# Designing a minibinder for a bacterial electron transfer flavoprotein small subunit

Target sequence: MHIVVCIKQVPDTKIIKINPKTNTLDRRSAPAILNPYDAHAVQEAVKIKEKTGATISVLSMGPPQATAIIKKSIEIGADRGYLITDRAFAGADTLATSYALSKALERIGKEFPVDMVICGKHAIDGDTGQVGPGIARRMDIPPVTNVIEVTEVNQEEKTVLIKRKLTHGYELIESEIPCLLTVEKDINQIEYSPMPNMIKAAKYEPVIWAVSDS

Starting binder: DEENEKYVNYLLSKLKELKELLKEAKEEGDEEMFEVLKEVLERIYIEIIRVIFNNFDEEEREYYLEKFNKLEKKLVKIILELMEQIEEEEQ

Modelled complex:
Amino acid sequence: MHIVVCIKQVPDTKIIKINPKTNTLDRRSAPAILNPYDAHAVQEAVKIKEKTGATISVLSMGPPQATAIIKKSIEIGADRGYLITDRAFAGADTLATSYALSKALERIGKEFPVDMVICGKHAIDGDTGQVGPGIARRMDIPPVTNVIEVTEVNQEEKTVLIKRKLTHGYELIESEIPCLLTVEKDINQIEYSPMPNMIKAAKYEPVIWAVSDS
Amino acid sequence: DEENEKYVNYLLSKLKELKELLKEAKEEGDEEMFEVLKEVLERIYIEIIRVIFNNFDEEEREYYLEKFNKLEKKLVKIILELMEQIEEEEQ
């Protein structure tokens, strides 16, 4: 089973940078972080992996510095990471972003078929939640939004039982696999990363792609 | 707050573990592991500072910065000693 989590780097406005040469504080910059909604998506993929033995890939579109959020995802428990970095996508709108990510997912799927795509619901920088549904439309797979629980993954029947949030309460949905899920922050709690994961992430070199003619 | 204090204390405990790993790399002369551990240190350091400044009031911040600064001084000393030793061996 192969899960791909779409992740985004977002600004953090209250941040102090460390000078890597001297390991001293540099308080003049605000480094970018893994979007908290996407961190919960990675954590949910890890919970599914614990039950199913799934392989977890993370996929991001961003500048070269976004390799940091791929390493953060490895710390959480992801296995692989892909970064699309191309100046042509700087400031890309929702449609262009969904297109680029769907093409990357097709390329990934040629090597290892994608059974599930997981996205965070929003980004804290004010982005709309339309990228996930846009990817699902382009891949012709069912989207399930506002997910607060992945109750059961049935690999034999290729189905997933999901609890999604409503204004008042929730509903249970059974979706086919492959599918795309957009998850709420309250789906789980981010577990602390152990030292072996931190070392693995420090050693990991993400796959970097440029899409010059997309 | 209580979750953030638990997390900071966890990260501080990882710095203590990292100190021992850096000493082991020094004793074994393992330059490759030394570079990996320096990156781990940088990543933990950034996360500690982020948690402290984004989530704590002045009193909590002062307390945890003091704990962090003591560990940082020890780690920096070890790193500088290892860098000097490596340069001497390359001479």

All structures and binding effects described here are computed, not measured.

## Along the binder's second helix

Are the binder mutations V to D at position 36 and E to M at position 39 together beneficial, detrimental or neutral?

Strongly detrimental, by prediction. D36 adds a salt bridge to target K203, but M39, while still touching target A202, loses the one to K71. The binder also shifts, and its Y10 stops packing against target S193. Neither mutation can be blamed alone. The baseline, meaning the best design so far, remains the starting binder.

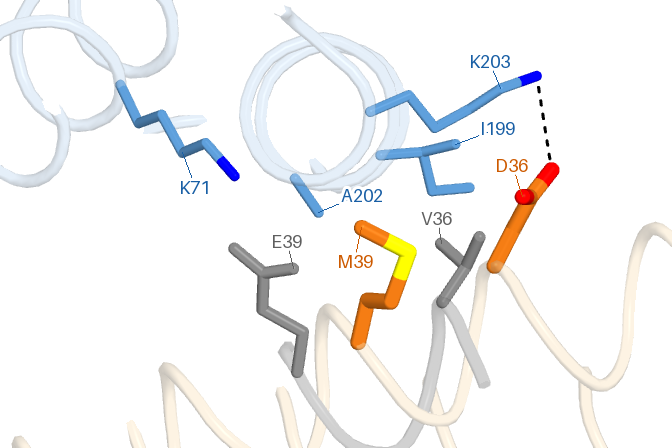
V to D at position 36 and E to M at position 39, with old side chains in gray, new ones in orange, and target K71, I199, A202 and K203 in blue. Only one of the repeated predictions is pictured each time, with dashes for its possible hydrogen bonds; only those that persist from model to model count as bonds in the text.

Would L to F at position 41, with N to Q at position 54, hurt the binder's grip?

No, the predicted grip improves. Position 41 has no lasting target contact as either residue. Q54 keeps the hydrogen bond to target D12 and the packing against target K14, and adds a hydrogen bond to that lysine's backbone. Glutamine's longer reach may help, though F41 could contribute indirectly. Both mutations enter the baseline.

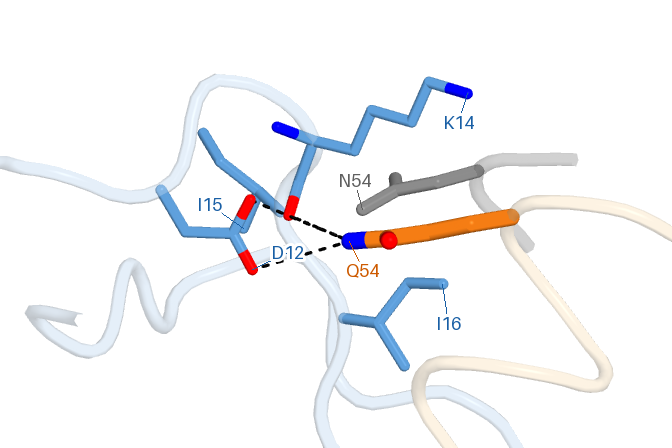
N to Q at position 54, with target D12, K14, I15 and I16.

Does the variant with I to W at position 49 hold the target more tightly?

Seemingly not; its predicted grip stays similar. I49 rests against target I18, whereas W49 rests against N23. The large ring appears to trade one peripheral contact for another, and the baseline keeps I49.

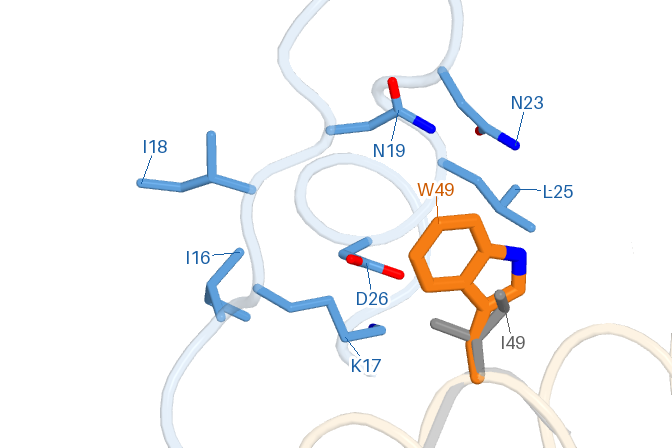
I to W at position 49, with target I16, I18, N23 and nearby residues.

Is it true that R to Y at position 43 would impair recognition of the target?

True, and the predicted loss is large. R43 lies against K71 and forms a salt bridge with E75, both on a target helix. Y43 hydrogen-bonds to K72 and E75, but leaves K71 and has no positive charge. Neutral hydrogen bonds seem a poor substitute for the charge pair, so R43 stays.

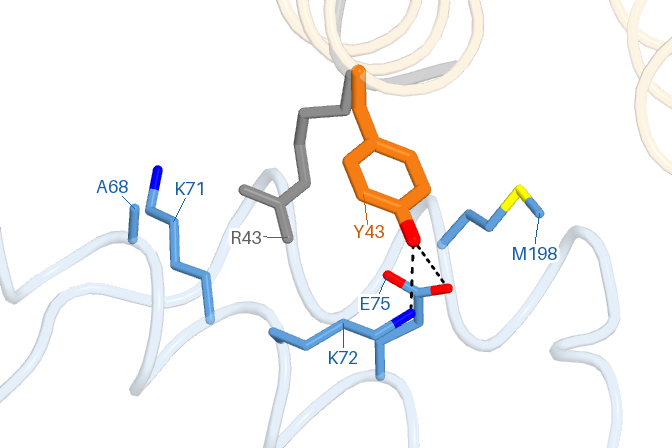
R to Y at position 43, with target K71, K72, E75 and nearby residues.

## The first helix and its neighbors

Does K to R at position 14 strengthen the binder's hold?

No, predicted binding gets weaker. The binder's K14 only grazes target S193, M195 and M198. R14 hydrogen-bonds to the S193 backbone and packs against P194 and both methionines. These richer contacts do not explain the decline, and the lysine is retained.

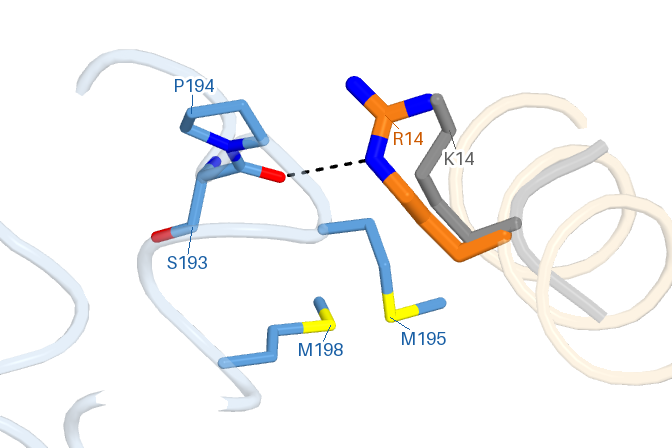
K to R at position 14, with target S193, P194, M195 and M198.

Which describes E to N at position 3 plus V to W at position 36: beneficial, detrimental or neutral?

Severely detrimental in the prediction. In the baseline, E3 just brushes target Y192, while V36 sits against I199 and K203 on a target helix. The variant has no reliably modelled binding position. Tryptophan may be too bulky for valine's place, but this pair does not isolate its effect, and both mutations are dropped.

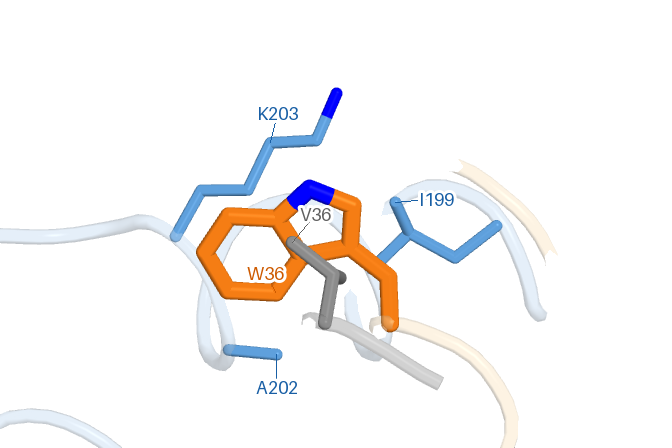
V to W at position 36, with target I199, A202 and K203.

Would L to Y at position 21, with E to A at position 39, hurt the grip?

Yes, binding is expected to weaken. Y21 keeps leucine's contact with target M195 and adds I199. However, A39 cannot form the salt bridge to target K71 and scarcely reaches A202, and binder R43 also loses contact with K71. The losses around that lysine may outweigh the added packing. The baseline stands.

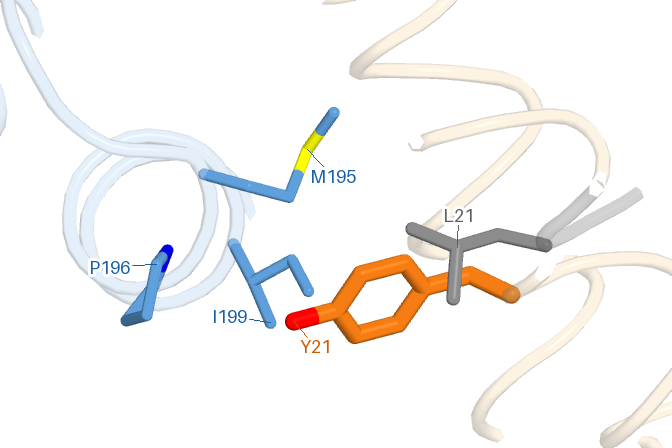
L to Y at position 21, with target M195, P196 and I199.

Does a variant with Y to N at position 10 and L to Y at position 21 hold on more tightly?

Seemingly not; its predicted grip loosens greatly. Y21 again touches target M195 and I199. Y10 packs against Y192 and S193 in a target loop and hydrogen-bonds to the S193 backbone, whereas the shorter N10 keeps only the Y192 contact. As this pair fares worse than the previous one, Y10 may be an important anchor. Neither mutation is kept.

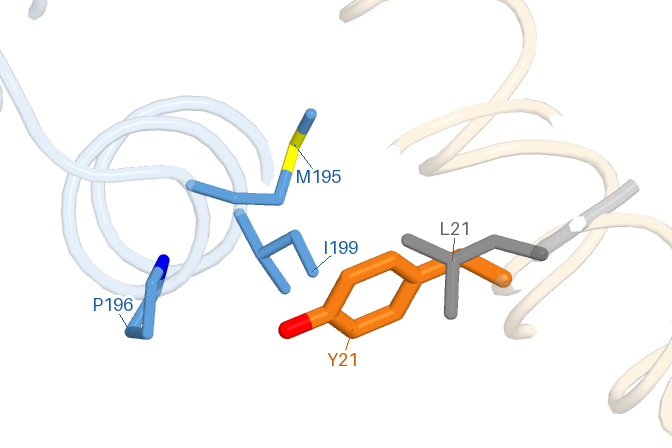
L to Y at position 21, shown from this second pairing with target M195, P196 and I199.

## Nonpolar positions on the second helix

Is it true that I to W at position 44 would impair recognition?

True, predicted recognition suffers badly. I44 packs against target M198, and with tryptophan there the binder cannot be placed with confidence. The ring probably needs more room than this nonpolar contact allows, so I44 remains.

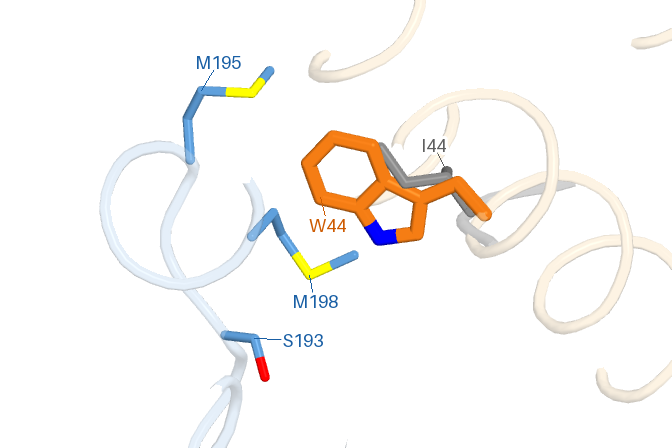
I to W at position 44, with target S193, M195 and M198.

Does I to N at position 49 strengthen the hold?

No, predicted binding stays roughly where it was. N49 gives up target I18 and only skims I16, while binder Y45 picks up target L25. With a large aromatic and a small polar residue both tolerated, position 49 appears to contribute little. The baseline is unchanged.

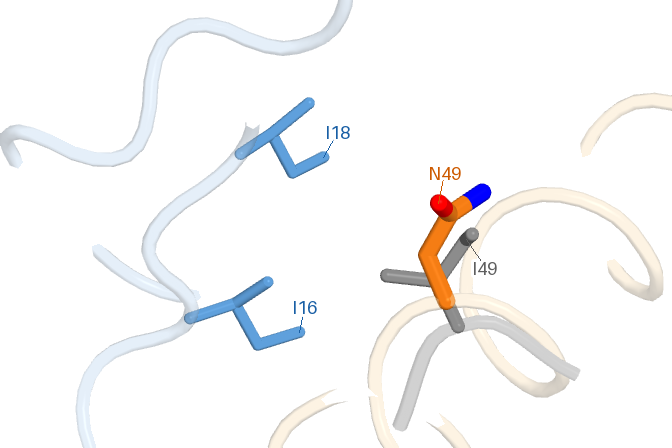
I to N at position 49, with target I16 and I18.

Is V to M at position 36 beneficial, detrimental or neutral?

Predicted to be highly detrimental. Valine's packing against target I199 and K203 gives way to a complex with no dependable arrangement. Methionine is also nonpolar, but longer and unbranched, so shape seems to matter as well as hydrophobicity. V36 stays.

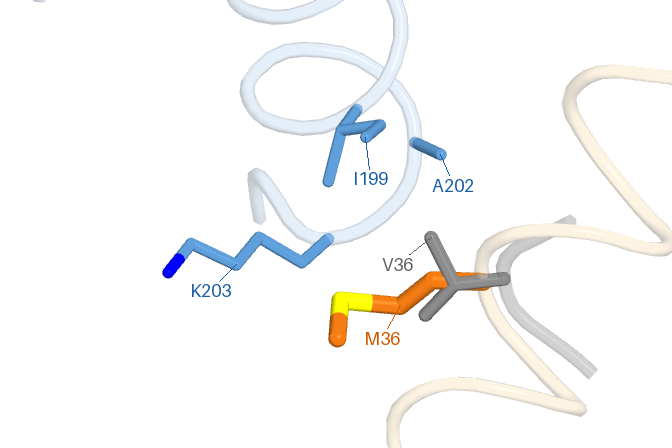
V to M at position 36, with target I199, A202 and K203.

## Polar contacts and the edges of the interface

Would Y to L at position 10, with E to H at position 39, hurt the grip?

Yes, predicted binding weakens sharply, and no trustworthy bound structure emerges. Leucine lacks the hydroxyl with which Y10 can bond to the target's S193 backbone, and histidine lacks the negative charge that pairs E39 with target K71. Either loss could be responsible, and the pair is discarded.

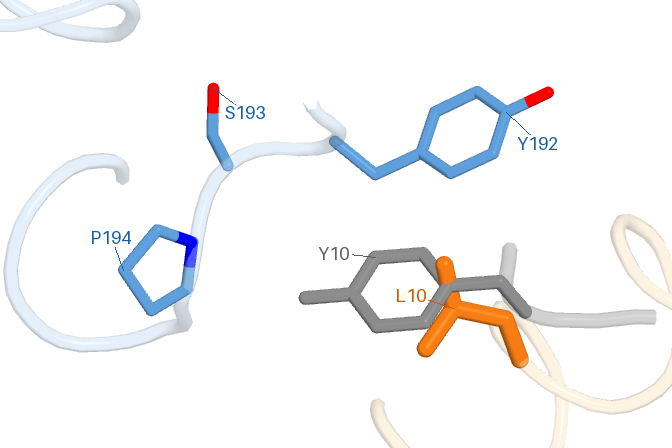
Y to L at position 10, with target Y192, S193 and P194.

Does a variant with L to E at position 21 and Q to L at position 54 hold on more tightly?

Seemingly not; the modelled grip is far looser. E21 loses leucine's contact with target M195, a nonpolar partner ill suited to a charge. L54 packs against target K14 and I16, but cannot make glutamine's hydrogen bonds to D12 and the K14 backbone. Both mismatches may contribute, and neither mutation is adopted.

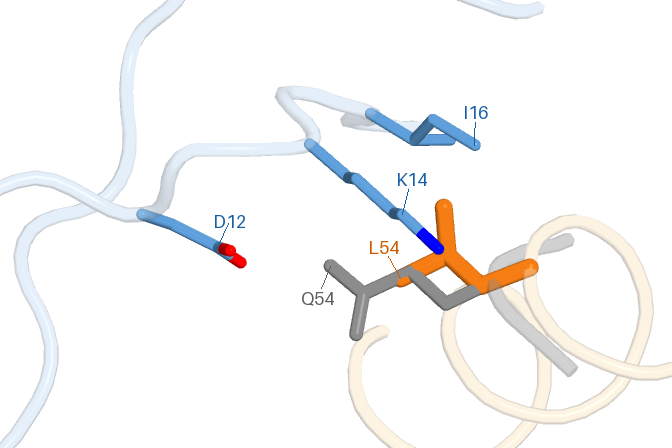
Q to L at position 54, with target D12, K14 and I16.

Is it true that E to P at position 3, with R to W at position 43, would impair recognition?

True, with a steep predicted decline. P3, like E3, hardly meets target Y192. W43 packs against target K71, A201 and A202 but forfeits the salt bridge to E75. That echoes the tyrosine variant at this position, although proline could also disturb the first helix. The baseline holds.

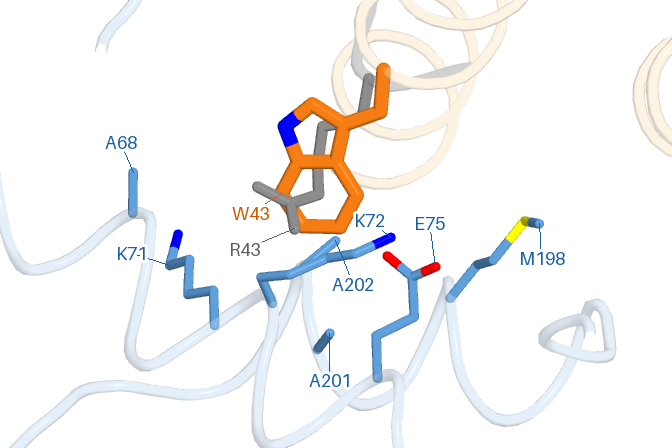
R to W at position 43, with target K71, E75, A201, A202 and nearby residues.

Does F to K at position 53 strengthen the hold?

Yes, predicted binding strengthens. F53 lies against target I16 and I18, whereas K53 makes no persistent target contact, so the contacts do not account for the gain. Lysine may simply suit a partly exposed helical position better. K53 joins the baseline.

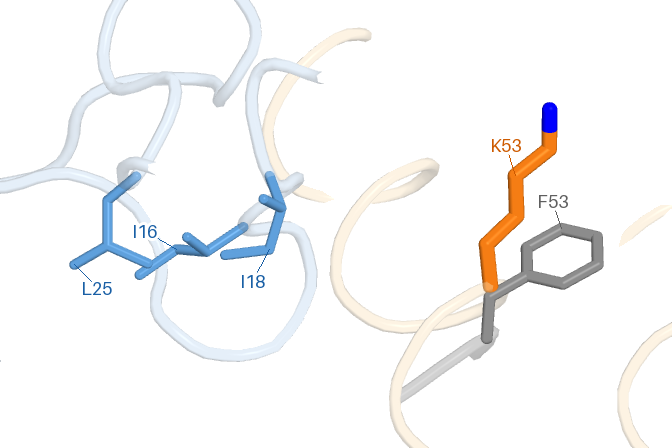
F to K at position 53, with target I16, I18 and L25.

Are Y to F at position 7 and E to D at position 47 together beneficial, detrimental or neutral?

Detrimental, according to the prediction. F7 packs against target Y192 as Y7 does, and D47 is as marginal a neighbor of target K72 as E47. The contacts offer no explanation, though aspartate generally favors helices less than glutamate. Both mutations are left out.

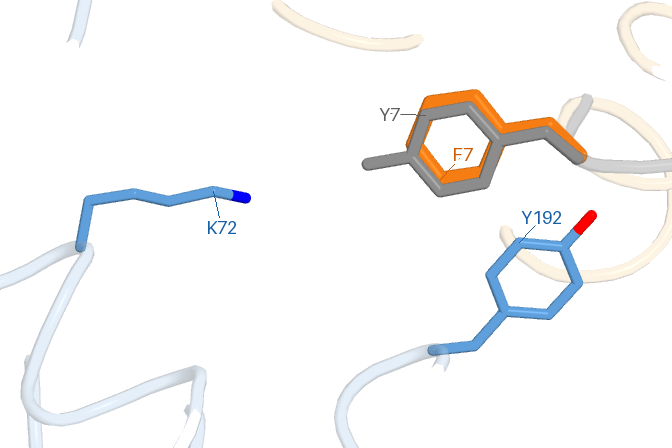
Y to F at position 7, with target K72 and Y192.

Would V to I at position 36 hurt the grip?

No, predicted binding holds steady. I36 meets target I199 and K203 just as valine does. Both side chains branch close to the backbone, which may explain why isoleucine is tolerated and methionine is not. With no clear gain, V36 remains.

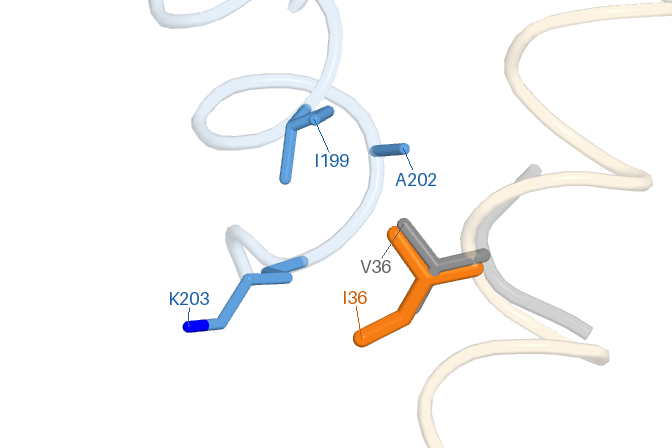
V to I at position 36, with target I199, A202 and K203.

## What this target wants from a binder

The best design carries L to F at position 41, F to K at position 53 and N to Q at position 54. Its interface is confidently modelled, and it is predicted to bind far better than the starting binder.

Final binder: DEENEKYVNYLLSKLKELKELLKEAKEEGDEEMFEVLKEVFERIYIEIIRVIKQNFDEEEREYYLEKFNKLEKKLVKIILELMEQIEEEEQ

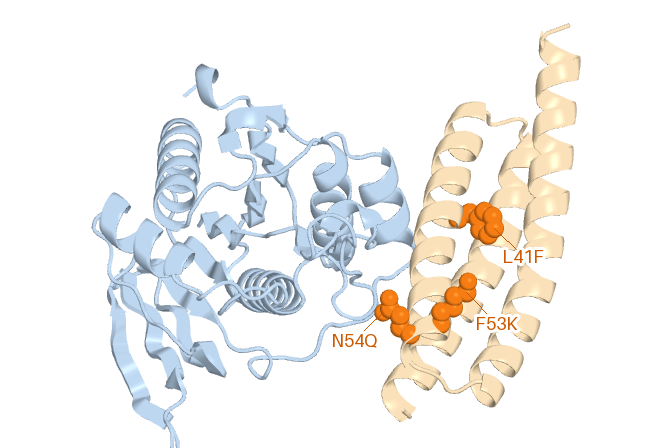
The whole final complex, with the target in pale blue, the binder in pale orange and the side chains that differ from the start as orange spheres.

The predictions favor aliphatic side chains against the target's M195, M198 and I199, supplied by binder L21, V36, L37, V40 and I44. Position 36 suits valine or isoleucine, while methionine there or tryptophan at 44 is best avoided.

Around that patch, they favor matched polar partners: binder R43 for target E75, E39 for K71, Y10 for the S193 backbone and Q54 for D12, which also pairs with binder R50. The case for R43 is the most direct, since positions 10, 39 and 54 change only in paired mutations.

Nonpolar contact with target I16 and I18 appears dispensable: binder position 49 is permissive, and lysine is preferred to phenylalanine at 53. Extra contacts alone are no guide, as arginine at binder position 14 shows. Above all, the predictions argue against giving up salt bridges or crowding the nonpolar patch.